Designing a minibinder against a CopC domain-containing protein

The target was a CopC domain-containing protein from Alphaproteobacteria.

Target sequence: MSLINSPFDLRIPAAALLLSLGLVSPAFAQANLVSATPAVNGMAMPAPTELRLKFSEGIELKFTKVKVTGPGKKAIETGPAKLDPSDNTLLIVPLTAPLPDGIYTVDWQAVSIDGHKTKGSYGFDSMQ

Starting binder sequence: QLLFLEELKETMERIMKKMRKLMAAIKKRIKEIEEELEEEEEEEEELEEEEENLEERLERIENMYREMEFYYKMLFNQ

The predicted pose of the binder on its target:
């Protein structure tokens, strides 16, 4: 008869196995930026007509914010953001005018479908 | 005499000029960040990350410029 003197002798491997198999998965669904068009820290040539931000999770458009800052720290006007109709992880931000040559910063805020708020910032360069 | 070569030369000159302007804009932003960090601003970690990313972008464009300049000189300054 095997006596259980320590809770870690036989039980820990089973708990670690369950966690590794994902059978009891803690739900930590955060919407992180996975990729963008133009690329994060990349260069676009020619200048884009829209920004595409791909997230790791589905996001809630209602709570999404995107701010684009261009040369001279000038705010760049964007059209209304939207999600791709078939992919709620893909945020599309139309640009209302051609981008002048220079450096850009994109500041974003997202809320995953599970309610977790995330934010981030990235840059890209654009040349016509 | 060769119209293609003249168009290529003008295109390379235009792109190189744009790259110089882009590099200058990046260097200006880096300098601004360094001044902001000296003022002990709350955003120190975010500014340091932005600066690191700008330095990477600058290096990439400098390498592209150096390559284009090399070929430009080889084709048109010989």
């Amino acid at each position: 008869m095997s006596l259980i003197n320590s809770p870690f002798d036989l039980r820990i491997p089973a708990a670690a196995l369950l966690l590794s198999l994902g059978l009891v998965s803690p739900a930590f669904a955060q919407a992180n930026l996975v990729s963008a068009t133009p690329a994060v820290n990349g260069m676009a040539m020619p200048a884009p007509t829209e920004l595409r931000l791909k997230f790791s999770e589905g996001i809630e458009l209602k709570f999404t914010k995107v701010k684009v800052t261009g040369p001279g720290k000038k705010a760049i006007e964007t059209g209304p953001a939207k999600l791709d109709p078939s992919d709620n992880t893909l945020l599309i931000v139309p640009l209302t005018a051609p981008l002048p040559d220079g450096i850009y910063t994109v500041d974003w805020q997202a809320v995953s479908i599970d309610g977790h708020k995330t934010k981030g910032s990235y840059g890209f360069d654009s040349m016509q | 005499q060769l119209l293609f070569l003249e168009e290529l030369k003008e295109t390379m000159e235009r792109i190189m000029k744009k790259m110089r302007k882009l590099m200058a804009a990046i260097k200006k932003r880096i300098k601004e960040i360094e001044e902001e960090l000296e003022e002990e601003e709350e955003e120190e970690e975010e500014l340091e990350e932005e600066e690191e990313n700008l330095e990477e972008r600058l290096e990439r464009i400098e390498n592209m410029y150096r390559e284009m300049e090399f070929y430009y000189k080889m084709l048109f300054n010989q």

All structures and binding changes described here came from computer modelling, and none was measured.

1. I26R replaced a first-helix isoleucine of the binder that rested against the target's I103. In this mutant, predicted recognition of the target was poorer than in the starting design, which remained the baseline. The model found no reliable placement for the binder. A charged guanidinium was probably a poor substitute for a compact aliphatic group facing another isoleucine.

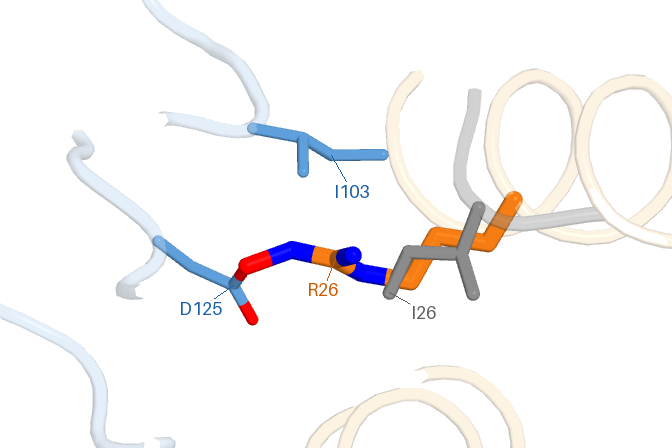
I26R near the target's I103 and D125, with the old side chain in gray, the new one in orange and target residues in blue. Each close-up shows one of several predicted models, with close polar atoms joined by dashes; only those that persist from model to model count as bonds in the text.

2. K18R/I26M changed two first-helix residues. K18 formed a salt bridge with the target's D101 and lay along its M127, while I26 met its I103. The pair was a predicted loss for binding and was dropped. The binding geometry became uncertain, although the charge at 18 and the hydrophobicity at 26 were both preserved. Shape may have mattered at either site.

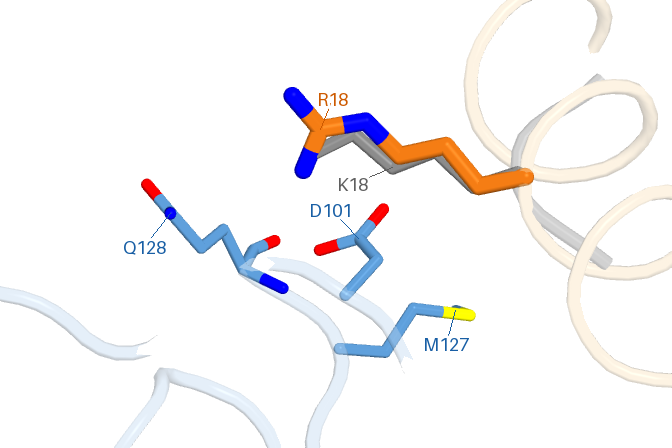
K18R with the target's D101, M127 and Q128.

3. E46Q/R57K altered the second helix. E46 had no lasting contact, but R57 lay against the target's N41, G123 and F124, hydrogen-bonded to the F124 backbone and paired with D125. This mutant was expected to bind worse, so the baseline stood. It could not be positioned with confidence. I would suspect R57K, since lysine lacks the flat guanidinium that can serve several partners at once, but E46Q could have contributed.

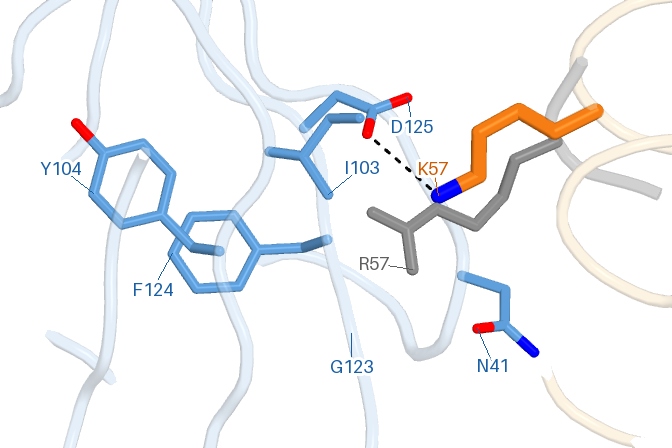
R57K beside the target's N41, I103, Y104, G123, F124 and D125.

4. M19L changed a first-helix methionine that only grazed the target's M127. Modelled recognition improved, and the mutant became the baseline. L19 now sat firmly against M127. The branched, less flexible leucine likely gave that methionine a better-defined hydrophobic surface to rest on.

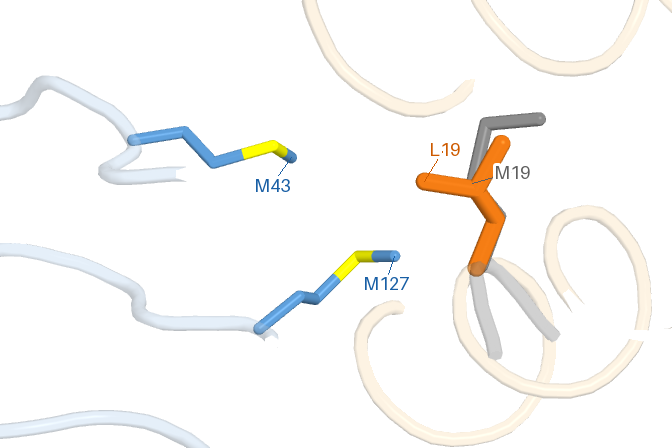
M19L with the target's M43 and M127.

5. E52A removed a second-helix glutamate that had no persistent contact with the target. It was a large predicted gain for binding and was carried forward. A52 made no steady contact either, so the interface offered no explanation. Alanine favors helices, and removing a charge from this very acidic stretch may have steadied the binder.

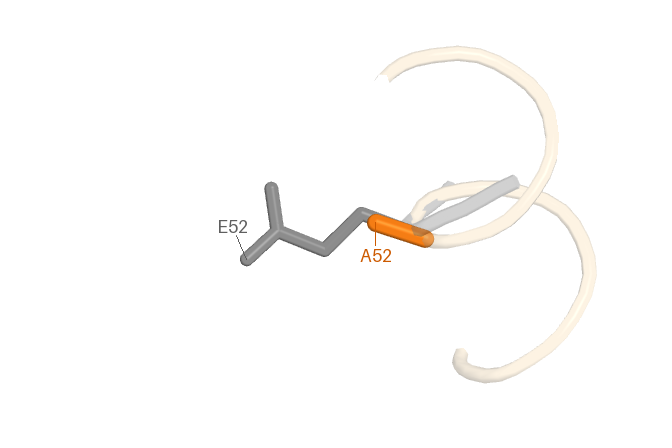
E52A, with no target residue close enough to draw.

6. K18E/R57K/R60T changed the lysine that met the target's D101 and M127, the arginine at its N41 and G123 to D125, and R60, which hydrogen-bonded to its N41 backbone. Here the prediction was much worse binding, and the swaps were discarded. No dependable pose emerged. Glutamate at 18 would be expected to repel D101, and threonine is probably too short to stand in for R60, but the individual costs could not be separated.

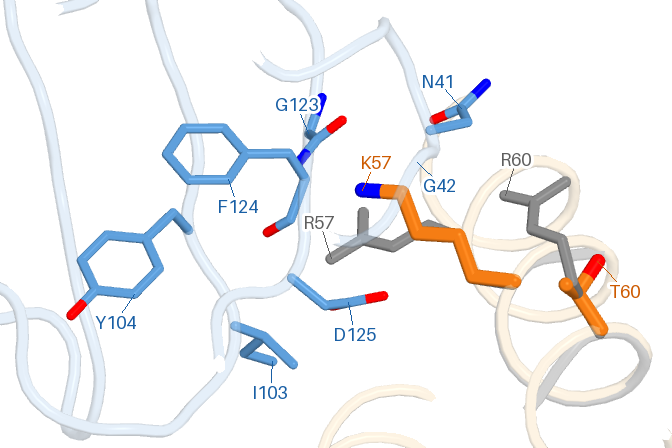
R57K and R60T, overlaid on the earlier design's pose, near the target's N41, G42, I103, Y104 and G123 to D125.

7. I15M/N53G put one swap in each helix. In the baseline, I15 just brushed the target's M127, while N53 leaned on and hydrogen-bonded to its N41. Predicted recognition improved, and both swaps were kept. M15 reached the target's M45 and M127, whereas G53 scarcely touched N41. The binder's A25 took over from R29 against the target's I103, and the binder's I61 picked up the target's M43. Better hydrophobic packing may have outweighed the lost hydrogen bond, though neither swap was tested alone.

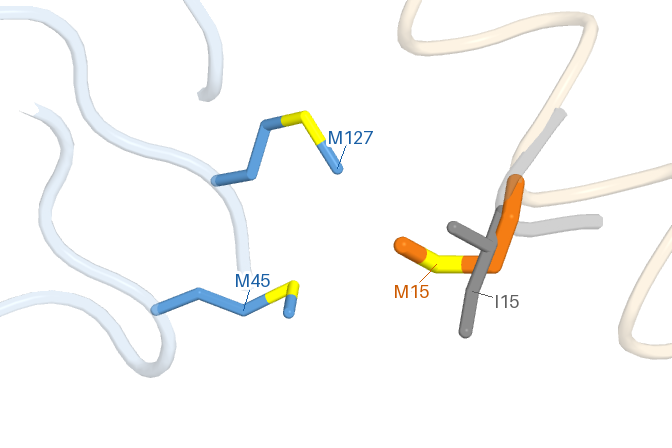
I15M with the target's M45 and M127.

8. K21A/L37I/E44R changed two first-helix positions and a glutamate in the binder's acidic middle, none in steady contact with the target. The combination was a large computed loss for binding and was set aside. The model no longer settled on a convincing complex. The baseline's contacts did not account for this, although a β-branched residue or a reversed charge might have disturbed the fold.

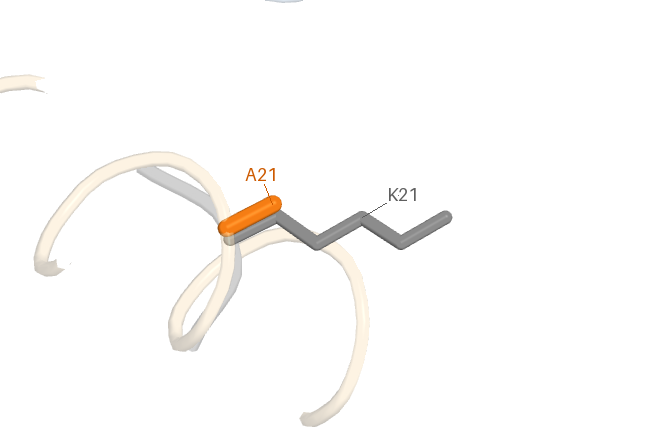
K21A, with no target residue in drawing range.

9. E69Q neutralized a glutamate late in the second helix that made no regular target contact. The mutant was predicted to bind about the same, and the baseline was unchanged. Q69 also stayed off the interface, which probably explains why the charge mattered so little.

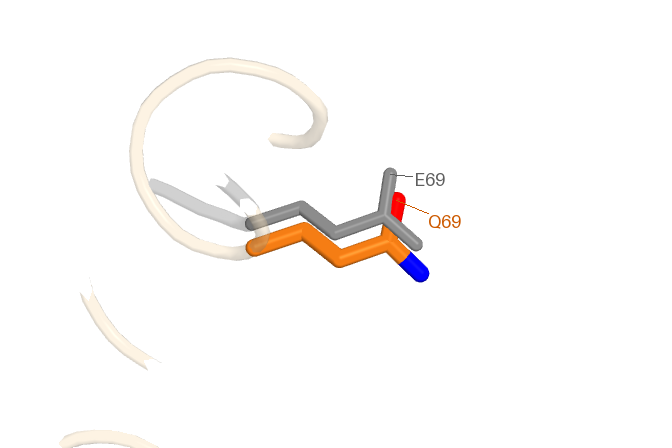
E69Q, with no target residue near enough to show.

10. K73R changed the binder's own K73, a second-helix residue with no stable target contact. Modelled recognition was about equal to that of the baseline, and the swap was not adopted. R73 kept the charge and found no partner. The contact between the binder's A25 and the target's I103 disappeared, apparently at little cost.

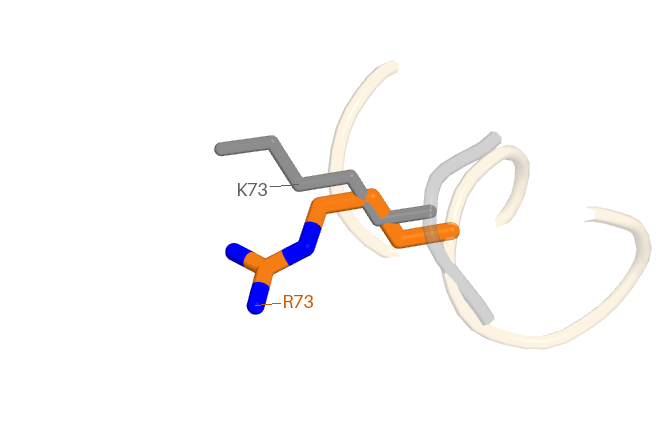
The binder's K73R, with no target residue close enough to draw.

11. L22I/E56Q/I61T touched both helices. L22 lay on the target's G102 and M127, E56 skimmed its N41, and I61 pressed against its M43. The set was a predicted loss for binding and was not kept. I22 retained the leucine's partners and also reached the target's D125, while Q56 stayed marginal. T61, however, only grazed the target's M43 and D125, and the binder's M64 came away from M43 too. Poorer hydrophobic cover of M43 seemed the likeliest cause.

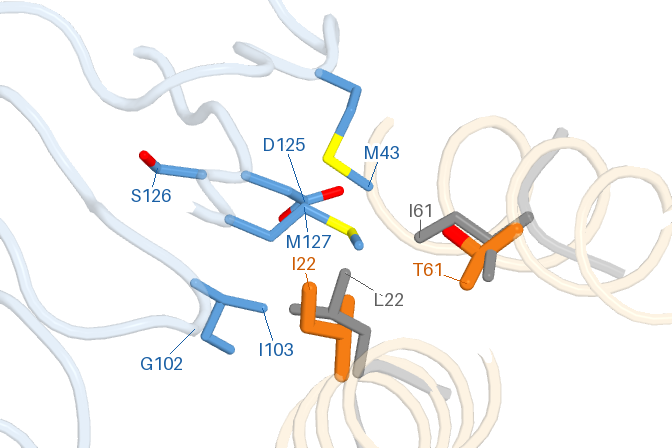
L22I and I61T with the target's M43, G102, I103, D125, S126 and M127.

12. M15E/L22V/R57L replaced the methionine on the target's M45 and M127, the leucine on its G102 and M127, and the arginine bonded to its F124 backbone and D125. This mutant was expected to bind far worse, leaving the baseline in place. There was no trustworthy pose to inspect. Any of the swaps could have hurt, since they put a charge at a hydrophobic site, shortened a packing residue and removed the guanidinium.

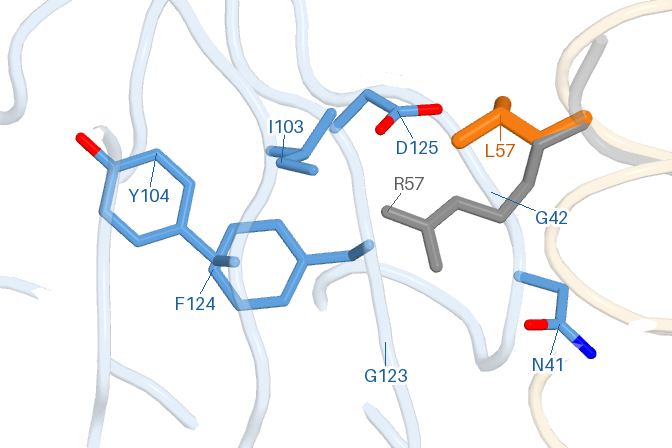
R57L, overlaid on the earlier design's pose, near the target's N41, G42, I103, Y104 and G123 to D125.

13. E10I/M68T changed one residue in each helix, neither a consistent partner of the target. Predicted recognition was far poorer than in the baseline, and the pair was rejected. Neither new residue engaged the target, but the binder's M15 lost hold of the target's M127. The effect was presumably indirect, perhaps from two β-branched residues altering how the helices sat together.

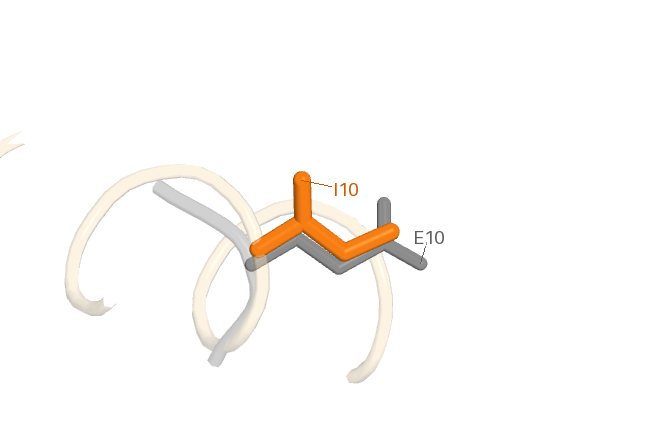
E10I, with no target residue in drawing range.

14. K21A, this time alone, trimmed a first-helix lysine that had no lasting target contact. It was essentially binding-neutral in the model and was not carried forward. A21 likewise stayed clear of the target. This suggested that the loss in mutant 8 came from L37I, E44R or the combination.

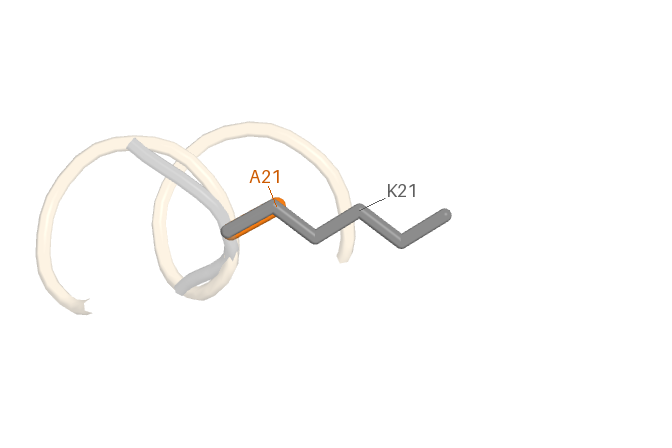
K21A, with no target residue near enough to show.

15. G53L/M64V changed the second-helix glycine that barely reached the target's N41 and the methionine that covered its M43. The model had this mutant binding much worse, so the baseline stayed. L53 did settle against N41, but V64 and the binder's I61 both lost M43. Along the first helix, R29 replaced A25 against the target's I103, and E36 formed a salt bridge with the target's K73. The new contacts did not compensate, plausibly because bulk at 53, a shorter residue at 64, or both had left M43 uncovered.

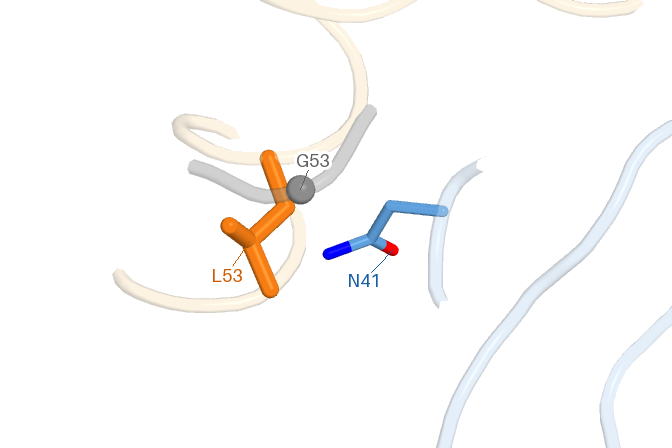
G53L beside the target's N41.

16. Q1S/E41P/E69Q changed the binder's N-terminal residue, a glutamate in the loop between its helices and the second-helix E69, none in steady contact with the target. Computed recognition improved, and this mutant became the baseline. The new residues also stayed off the interface, so contacts did not explain the gain. E69Q had been neutral alone, which pointed to the other swaps or the combination. Proline may have stiffened the turn.

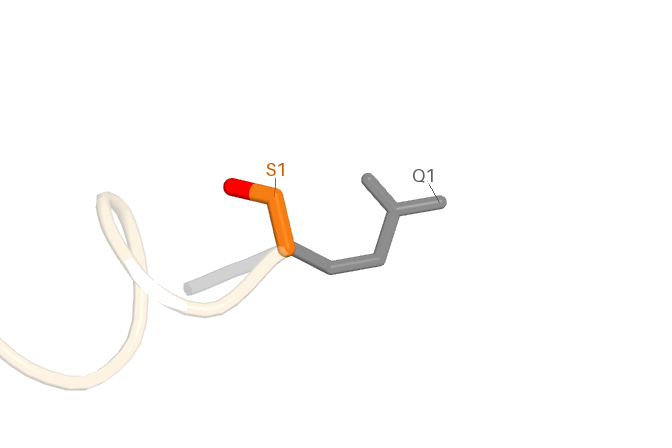
Q1S, with no target residue close enough to draw.

17. L22Q/E50M/E56S replaced the first-helix leucine, by now lying on the target's G102, D125 and M127, and two second-helix glutamates that lightly touched its T105 and N41, respectively. This was a large predicted loss for binding, and the baseline held. Q22 stayed against G102 and hydrogen-bonded to the target's G102 and S126 backbones, but gave up D125 and M127. M50 and S56 made no steady contact. The binder's R29 drew away from the like-charged K73 of the target, without rescuing the mutant. The new hydrogen bonds probably could not repay the lost hydrophobic packing, though the other swaps may have shared the blame.

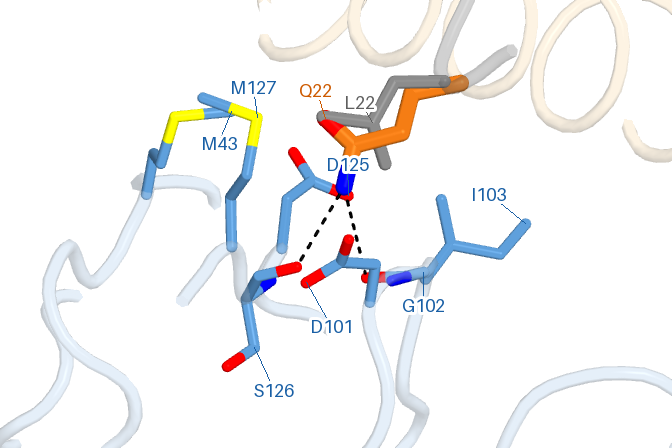
L22Q among the target's M43, D101, G102, I103 and D125 to M127.

The best design was mutant 16, carrying Q1S/I15M/M19L/E41P/E52A/N53G/E69Q. Its modelled interface was confident, and its predicted binding was far better than that of the starting design.

Final binder sequence: SLLFLEELKETMERMMKKLRKLMAAIKKRIKEIEEELEEEPEEEEELEEEEAGLEERLERIENMYREMQFYYKMLFNQ

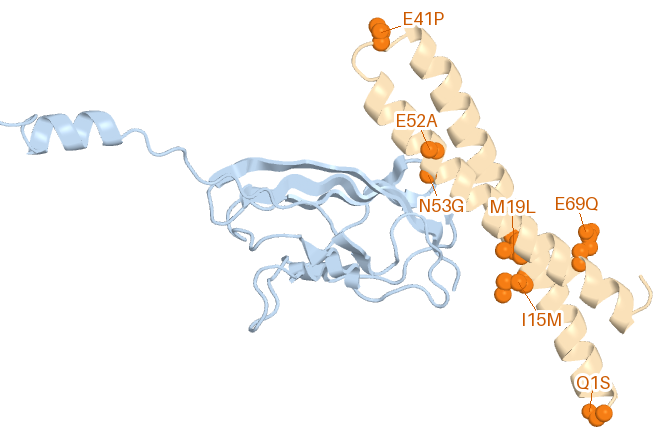
The final complex, with the target in pale blue, the binder in pale orange and the side chains that differ from the start as orange spheres.

Against this target, the predictions favored hydrophobic cover for three loop methionines and a strand isoleucine. The binder's M15, L19 and L22 gathered around the target's M127, with M15 also reaching M45. The binder's I61 and M64 covered the target's M43, and its A25 and I26 met the target's I103. Leucine at 19 was the one interface improvement shown in isolation.

The favored polar anchors were lysine at 18 for the target's D101, arginine at 57 for its D125 and F124 backbone, and arginine at 60 for its N41 backbone. Every mutant that altered these fared worse, although always with other swaps present. The binder's E32 also paired with the target's K73, while its R29 remained near that like charge. Position 53 did well as glycine, without a hydrogen bond to the target's N41.

The predictions argued against arginine at 26 and, less directly, against polar or shorter residues at 15, 22, 61 and 64 and bulk at 53. Positions off the interface mattered too: alanine at 52 gave the largest predicted gain, while both mutants that introduced β-branched residues away from the target did much worse.